# Editing an antibody against a Sphingomonas phage head-tail joining protein

An arginine stood out on one strand of the target, a phage head-tail joining protein from Sphingomonas, where both chains of the starting antibody Fv met it. Around it lay an aspartate, small hydrophobic side chains and a proline-containing loop.

Target: MTVSAGELRHRIDIVRSAKTPTGRGGFTETVATIAGNVAAKVEGLTGTEAVKEKVLRGVRVYRLTIRWRPGILTSDRISYSGDPEPLNIRSAVDLDGRRRWLVIHADTEA

Starting design: VH: QVQLVQSGAEVKKPGSSVKVSCKVSGGSFSRNPINWVRQAPGQGLEWMGRILLIFGVINYAQKFQGRVTITADESTSTAYMELSSLRSEDTAVYYCARRDEYASLSIWGQGTMVTVSS VL: DIQMTQSPSSLSASVGDRVTITCQASQDIDIDLNWYQHKPGKAPNLLISDASSLYTGVPSRFSGSGSGTHFTFTISSLQPEDIATYYCQHEAYGESITFGQGTKLEIK

Predicted structure:
Amino acid sequence: MTVSAGELRHRIDIVRSAKTPTGRGGFTETVATIAGNVAAKVEGLTGTEAVKEKVLRGVRVYRLTIRWRPGILTSDRISYSGDPEPLNIRSAVDLDGRRRWLVIHADTEA
Amino acid sequence: QVQLVQSGAEVKKPGSSVKVSCKVSGGSFSRNPINWVRQAPGQGLEWMGRILLIFGVINYAQKFQGRVTITADESTSTAYMELSSLRSEDTAVYYCARRDEYASLSIWGQGTMVTVSS
Amino acid sequence: DIQMTQSPSSLSASVGDRVTITCQASQDIDIDLNWYQHKPGKAPNLLISDASSLYTGVPSRFSGSGSGTHFTFTISSLQPEDIATYYCQHEAYGESITFGQGTKLEIK
């Protein structure tokens, strides 16, 4: 699969939640931007049996392609202006092992 | 099509606070970050902070940490920047700005002049 | 945090001249650098995004190039309306935004 920079036509923000102990047995949760204003190719998915089951439950599934970068976790979430809900990352994979493109699968299922 | 309209000019005394508003019209409010940038007379552009409302994420420039509070009201599509403990060097034009779908900080408010004097 | 250093701090040129402004980042930022024009009494205008991409509606006499730590902004033929201060800008992973100190451009 070949990806060109001109295909990255959307902007996304990638965020992470962190929990800080309060000292009383509970936590304060904060959300921080890990990567902001990231150029991305964003594709809605409907084609496979696994994706079809999510779509039937009203879950929107996306493949997002960005320039390769380290440090994206499957616990991270994405803001994409084309969808009103946060996208939850399910995988983030170096497309061809050459550290050029990172392919992220994410969906609206909490 | 997206427009950012800011509140009017203010004159403030040292030690007080100012709260500048930025109303977004003609587009999505919560899914794009709103940034605050200022320019003091004779100085360059200086980023103060941003809010991304969908996640409740706020980032402050280190220089302003502890004095600036950025908030937003989704029901009115309005972001706010409050700067406390004002000093004469806080005299500046304050801007809100955001991206469009394709480019960073492409859409700017008209600016709000804040004058801090005794 | 990443520092952005512009050169020169100011310059004067004649209408029709080729003008070049540089921006140096304190570390490798790939192509994540934008150029803005700021005139007194007006909001800043985005000219160039991602080092070299001309923003919609911006005249073709404006251009940008570079990657890594060295970036160049060029006006191929200076016009009277190009009097302004020009800024480079970088966004560090969405946590912070840094502007260069600015370059004041005047017409002789």
């Amino acid at each position: 699969m070949t990806v060109s920079a001109g295909e990255l036509r959307h902007r996304i923000d990638i965020v992470r939640s962190a929990k800080t102990p309060t000292g009383r047995g509970g936590f304060t949760e904060t959300v921080a931007t890990i990567a902001g204003n990231v150029a991305a190719k964003v594709e809605g998915l409907t084609g496979t049996e696994a994706v079809k089951e999510k779509v039937l439950r009203g879950v929107r599934v996306y493949r997002l392609t960005i320039r390769w970068r380290p440090g994206i976790l499957t616990s991270d979430r994405i803001s994409y202006s084309g969808d009103p809900e946060p996208l939850n990352i399910r995988s983030a994979v170096d497309l061809d092992g050459r550290r050029r493109w990172l392919v992220i699968h994410a969906d609206t299922e909490a | 099509q997206v427009q950012l309209v800011q509140s009017g000019a203010e004159v403030k005394k040292p030690g007080s606070s100012v709260k500048v508003s930025c109303k977004v019209s003609g587009g999505s409010f919560s899914r794009n970050p709103i940034n605050w940038v200022r320019q003091a007379p004779g100085q360059g552009l200086e980023w103060m902070g941003r809010i991304l409302l969908i996640f409740g994420v706020i980032n402050y420039a280190q220089k302003f940490q502890g004095r600036v509070t950025i908030t937003a009201d989704e029901s009115t599509s309005t972001a706010y920047m409050e700067l406390s403990s004002l000093r004469s060097e806080d005299t500046a034009v304050y801007y809100c700005a955001r991206r469009d779908e394709y480019a960073s900080l492409s859409i700017w408010g008209q600016g709000t002049m804040v004058t801090v004097s005794s | 945090d990443i520092q952005m250093t512009q050169s020169p701090s100011s310059l004067s040129a004649s209408v029709g001249d080729r003008v070049t402004i540089t921006c140096q980042a304190s570390q490798d930022i790939d192509i994540d650098l934008n150029w803005y024009q700021h005139k007194p009494g007006k909001a800043p205008n985005l000219l160039i995004s991602d080092a070299s991409s001309l923003y919609t509606g911006v005249p073709s006499r404006f251009s940008g190039s570079g990657s890594g730590t060295h970036f160049t902004f060029t006006i191929s033929s200076l016009q009277p309306e190009d009097i302004a201060t020009y800024y480079c800008q970088h966004e560090a992973y969405g946590e912070s935004i840094t502007f260069g100190q600015g370059t004041k451009l005047e017409i002789k």

Every structure here, like every gain, loss or neutral effect, was computed rather than measured. Numbering runs sequentially along each chain rather than by an antibody scheme. Antibody residues are marked heavy or light, and all others belong to the target.

## 1. Heavy Arg31Pro/Ser104Thr

Heavy Arg31Pro/Ser104Thr scored level with the start and was not kept. In CDR-H1, the arginine had hydrogen-bonded with Ser79, Ser81 and Asp83, whereas proline only rested against Tyr80 and Ser81. In CDR-H3, threonine turned a packing contact with Asn37 into a hydrogen bond, so a gain may have offset a loss.

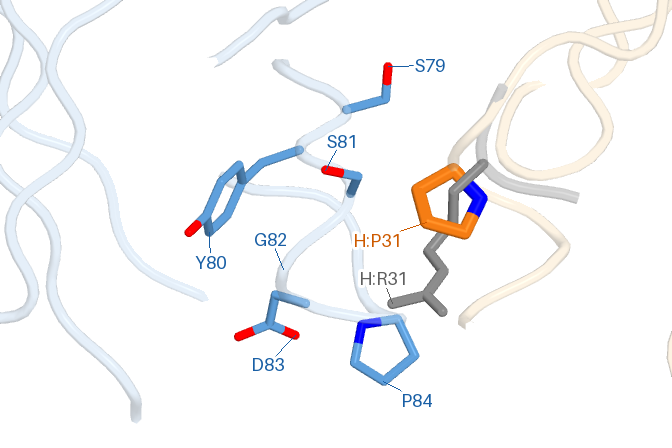
Heavy Arg31Pro, with the old side chain gray, the new one orange and target residues Ser79 to Pro84 blue. These views use one predicted model apiece and draw its polar contacts as dashes; a bond that most other predictions lack is treated as absent in the text.

## 2. Heavy Phe55Ile/light Glu91Asn

Heavy Phe55Ile/light Glu91Asn was predicted to bind better and became the best design so far. The smaller CDR-H2 side chain gave up Ile78 but still covered Val15, Arg77, Ser79 and Pro86. In CDR-L3, asparagine settled against Asn37, which glutamate had only grazed. Heavy Asn59 also gained a hydrogen bond to Thr33, while heavy Arg31 lost those to Ser79 and Asp83. Neither edit could be credited alone.

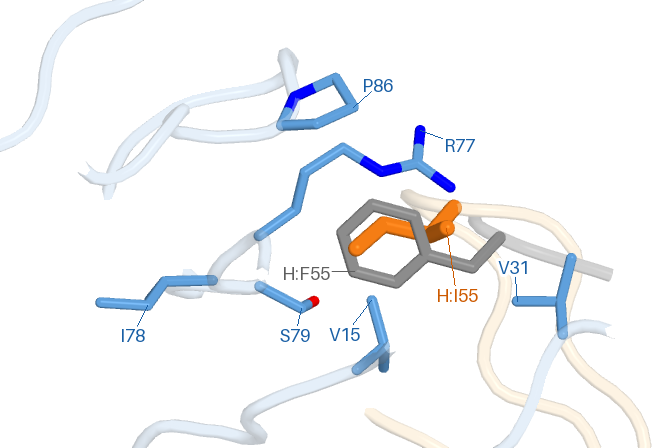
Heavy Phe55Ile with target Val15, Arg77, Ile78, Ser79 and Pro86.

## 3. Heavy Leu52Phe/light Asn91Leu

Heavy Leu52Phe/light Asn91Leu scored far below the best design so far and was dropped. The CDR-H2 leucine had lain against Asp13, and the CDR-L3 asparagine against Asn37. This candidate could not be placed reliably on the target, so no contacts showed whether added bulk or lost polarity mattered.

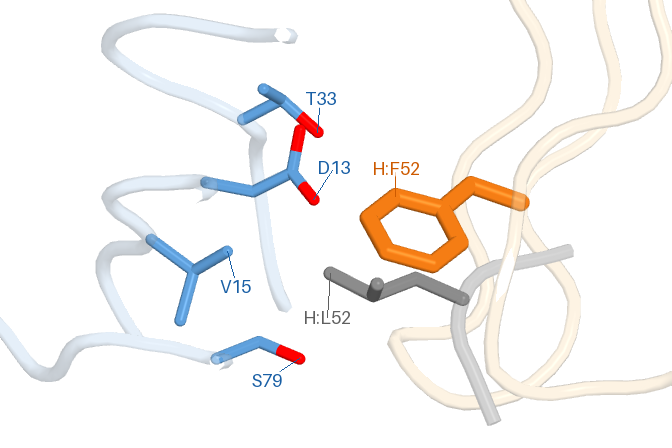
Heavy Leu52Phe with target Asp13, Val15, Thr33 and Ser79.

## 4. Heavy Arg31Ile

Heavy Arg31Ile was predicted to be very harmful and was discarded. Arginine had hydrogen-bonded to the Ser81 backbone and stretched along Asp83 and Pro84, but isoleucine yielded no trustworthy complex. Lost reach and polarity may have contributed, although proline's earlier tolerance, alongside another edit and in a different background, argued against a strict need for arginine.

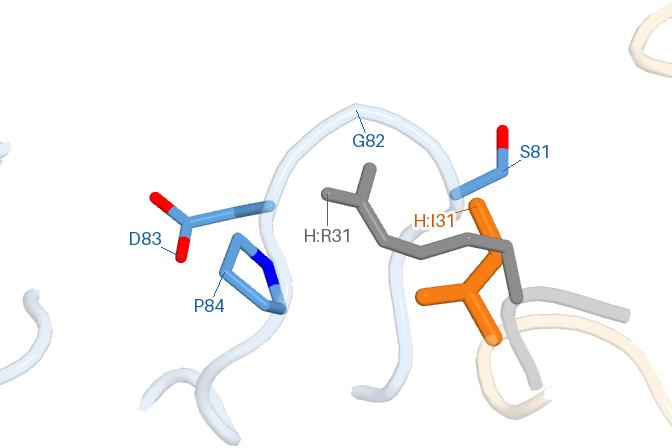
Heavy Arg31Ile with target Ser81 to Pro84.

## 5. Heavy Asn59Asp

Heavy Asn59Asp was predicted to be helpful and was carried forward. This CDR-H2 residue kept its hydrogen bond to Thr33 and now also bonded to that residue's backbone and packed against it. Aspartate is close to asparagine in size, but both its terminal atoms accept hydrogen bonds, which probably suited the threonine's hydroxyl and backbone NH.

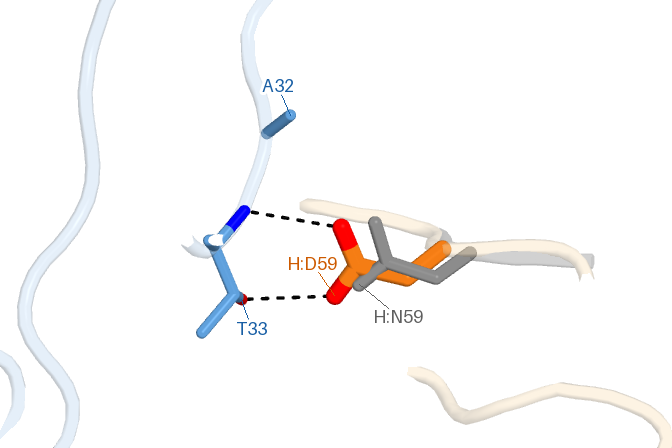
Heavy Asn59Asp with target Ala32 and Thr33.

## 6. Heavy Val57Arg

Heavy Val57Arg was less likely to bind, by the model, and was set aside. The CDR-H2 valine had covered Val15, Val31 and Ala32. Arginine hydrogen-bonded to the Val31 backbone but left Val15 and Ala32, and heavy Asp59 lost its bond to the Thr33 backbone. A compact hydrophobic group seemed the better match for this nonpolar patch.

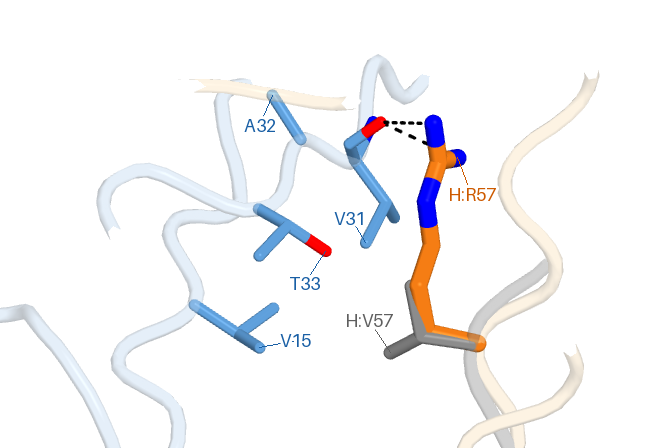
Heavy Val57Arg with target Val15, Val31, Ala32 and Thr33.

## 7. Heavy Tyr102Thr

Heavy Tyr102Thr scored above the best design so far and replaced it. Both residues hydrogen-bonded to Arg11 through the CDR-H3 backbone, so the ring appeared dispensable for that bond. Heavy Ser104 lost its contact with Asn37, and the contacts did not explain the improvement.

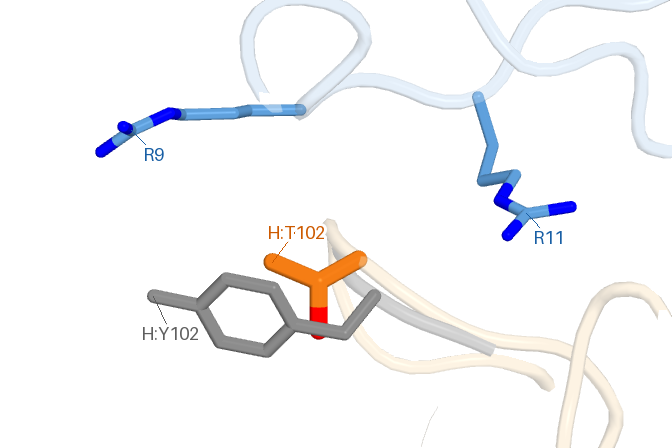
Heavy Tyr102Thr with target Arg9 and Arg11.

## 8. Light Ile31Glu

Light Ile31Glu was predicted to bind worse and was not kept. In CDR-L1, packing against Arg67 became a salt bridge, but neighbouring light Asp30 lost its own bridge to that arginine, and light Glu95 left Ala32. The adjacent acids may have competed for one partner.

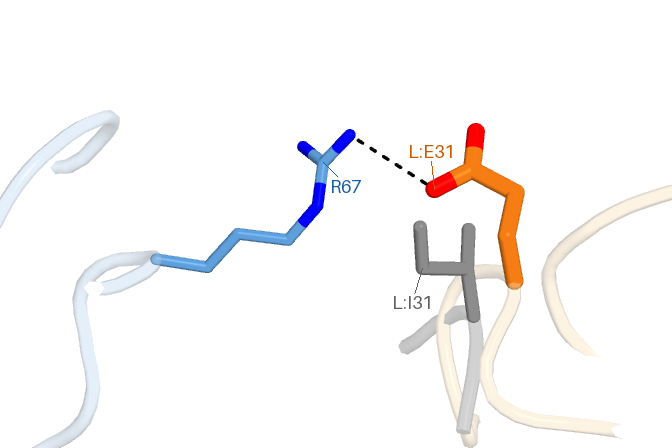
Light Ile31Glu with target Arg67.

## 9. Heavy Glu101Lys/light Asp30Lys

By the model, heavy Glu101Lys/light Asp30Lys was far less likely to bind, and it was dropped. Heavy Glu101 in CDR-H3 had paired backbone to backbone with Arg11, whereas lysine only brushed Arg9, His10 and Arg11. Light Lys30 in CDR-L1 lost the salt bridge to Arg67. Both edits put positive charge near target arginines, making repulsion plausible, though their effects were not separated.

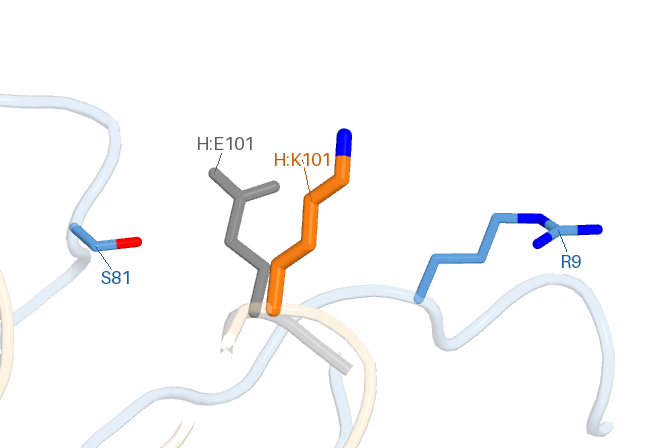
Heavy Glu101Lys with target Arg9 and Ser81.

## 10. Heavy Ile55Met

Heavy Ile55Met was predicted to be harmless but no better, so isoleucine stayed. Methionine covered the same patch and reached Ile78, as phenylalanine had, while heavy Asp59 stopped packing against Thr33. The position appeared to accept different hydrophobic shapes.

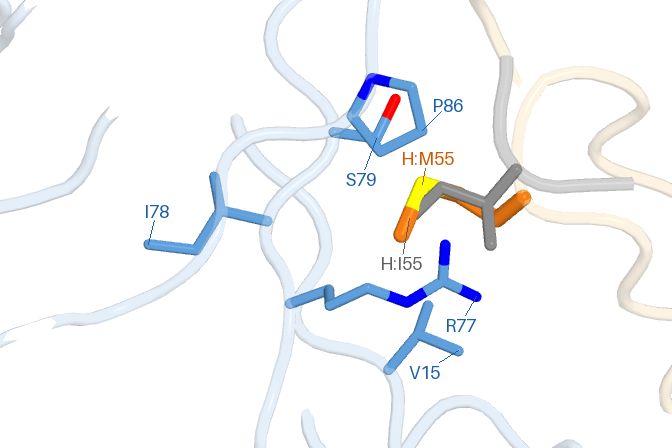
Heavy Ile55Met with target Val15, Arg77, Ile78, Ser79 and Pro86.

## 11. Light Ser49Gln

Light Ser49Gln left predicted binding about unchanged and was not adopted. This framework serine had scarcely reached Arg11, whereas the longer glutamine hydrogen-bonded to it. Heavy Ser104 also gained a bond to Asn37. Such bonds often just replace bonds to water, which may explain the absent benefit.

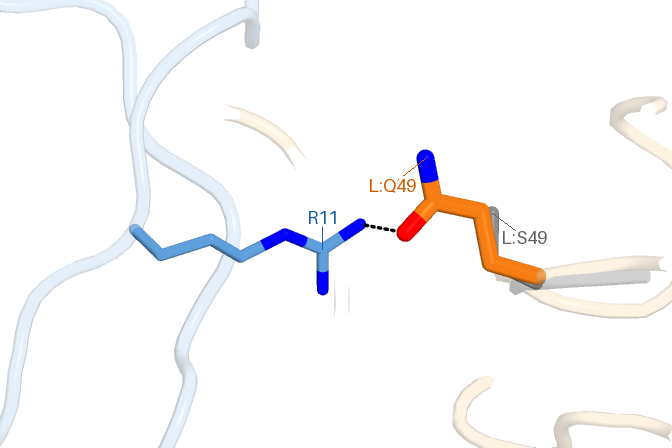
Light Ser49Gln with target Arg11.

## 12. Heavy Arg31Lys/Asp59Asn

Heavy Arg31Lys/Asp59Asn was predicted to bind much worse and was discarded. Lysine kept the charge and touched Ser81, but lost the hydrogen bond there and the packing on Asp83 and Pro84, perhaps for want of arginine's broad, flat tip. Asparagine gave up the packing and backbone bond at Thr33. Because that reversed a helpful edit, lysine's share of the loss was uncertain.

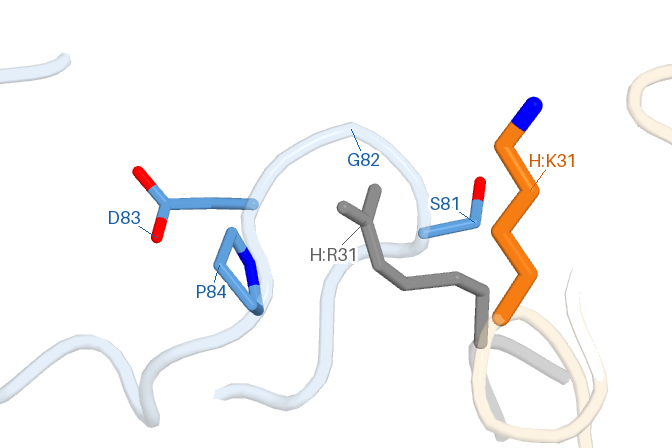
Heavy Arg31Lys with target Ser81 to Pro84.

## 13. Light Ala92Ile

Light Ala92Ile scored below the best design so far and was set aside. The CDR-L3 alanine had used its backbone to hydrogen-bond with Gly36 and Arg69. Isoleucine made no lasting contact, while light Glu95 gained a backbone bond with Thr33. The branched side chain probably shifted a loop that needed to lie close to the target.

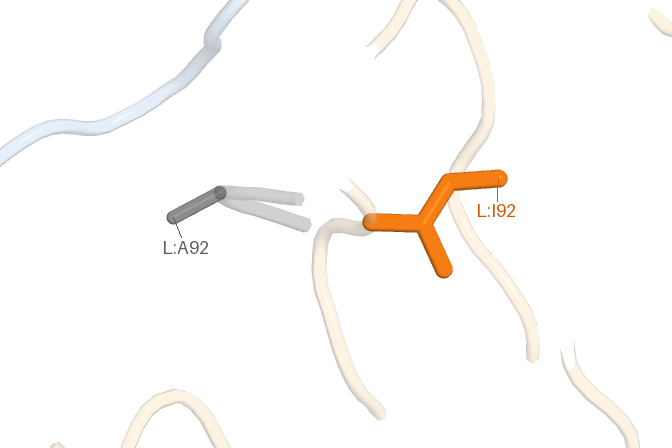
Light Ala92Ile, with the old binder laid onto the new pose and no target residue drawn.

## 14. Heavy Arg99Ser/Ala103Val

Heavy Arg99Ser/Ala103Val was predicted to be very harmful and was dropped. The CDR-H3 arginine had formed a salt bridge with Asp13, lain against Arg11 and hydrogen-bonded to its backbone, while the alanine had only skimmed Arg11 and Asn37. Neither replacement held a contact. Heavy Arg50 took up a bridge to Asp13, evidently without making good the loss.

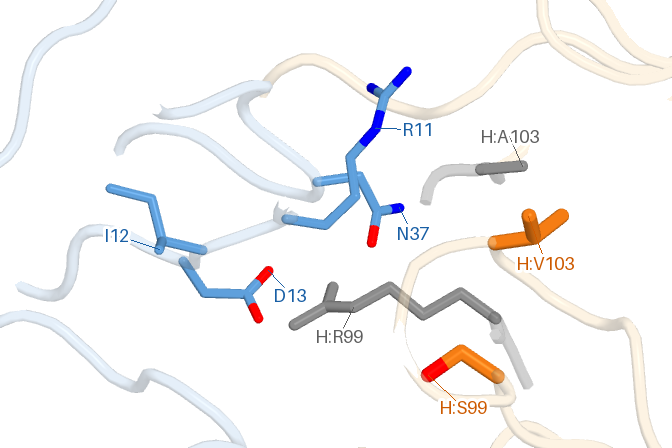
Heavy Arg99Ser/Ala103Val with target Arg11, Ile12, Asp13 and Asn37.

## 15. Heavy Leu52Phe

Heavy Leu52Phe, now alone, scored far below the best design so far and was not kept. Leucine had rested on Asp13, and phenylalanine again gave no dependable placement. The edit was thus damaging without its partner from candidate 3, possibly because the rigid ring lacked room.

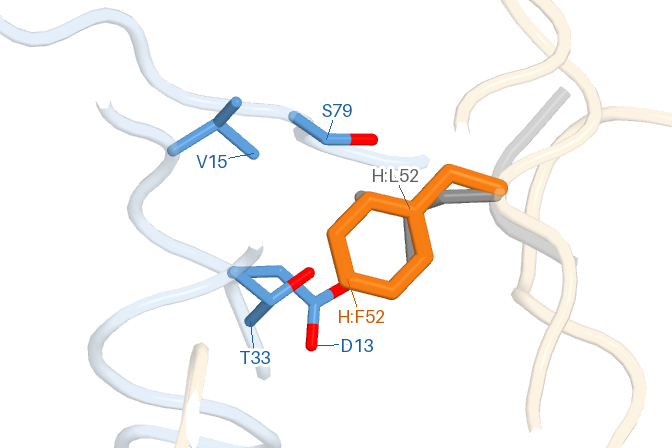
Heavy Leu52Phe laid onto the earlier design's pose, with target Asp13, Val15, Thr33 and Ser79.

## 16. Heavy Arg99Met

Heavy Arg99Met was predicted to bind far worse and was discarded. No reliable complex emerged. Methionine is long but cannot reproduce arginine's salt bridge to Asp13 or its hydrogen bond to the Arg11 backbone. Together with candidate 14, this suggested that the charged tip mattered.

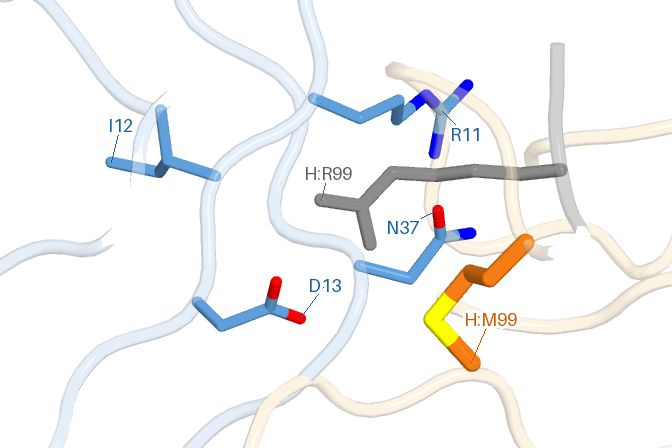
Heavy Arg99Met laid onto the earlier design's pose, with target Arg11, Ile12, Asp13 and Asn37.

## The final design and the target's preferences

Candidate 7 was the overall best and was predicted to bind far better than the start. It carried heavy Phe55Ile/Asn59Asp/Tyr102Thr and light Glu91Asn.

Final design: VH: QVQLVQSGAEVKKPGSSVKVSCKVSGGSFSRNPINWVRQAPGQGLEWMGRILLIIGVIDYAQKFQGRVTITADESTSTAYMELSSLRSEDTAVYYCARRDETASLSIWGQGTMVTVSS VL: DIQMTQSPSSLSASVGDRVTITCQASQDIDIDLNWYQHKPGKAPNLLISDASSLYTGVPSRFSGSGSGTHFTFTISSLQPEDIATYYCQHNAYGESITFGQGTKLEIK

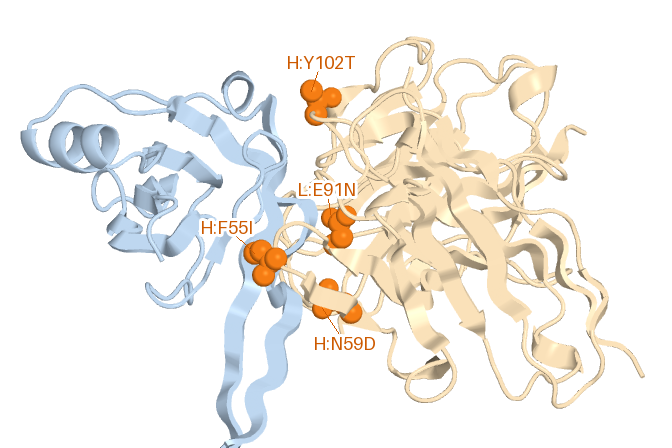
The whole final complex, with the target pale blue, the binder pale orange and side chains differing from the start as orange spheres.

The predictions favored matched charges: heavy Arg99 against Asp13, light Asp50 against Arg11, and light Asp30 against Arg67, with nonpolar light Ile31 beside it. In CDR-H2 they favored heavy Leu52 on Asp13, isoleucine or methionine at heavy 55, compact heavy Val57 on the Val15 patch, and heavy Asp59 at Thr33. Arginine was the best-supported choice at heavy 31, along the Ser81 loop.

Backbone bonds also carried the modelled interface, from heavy Glu101 and heavy Thr102 to Arg11, and from small light Ala92 to Gly36 and Arg69. The predictions disfavored extra bulk at heavy 52 or light 92, arginine at heavy 57, isoleucine at heavy 31, a second acid beside light Asp30, paired lysine edits facing the target's arginines, and the loss of heavy Arg99.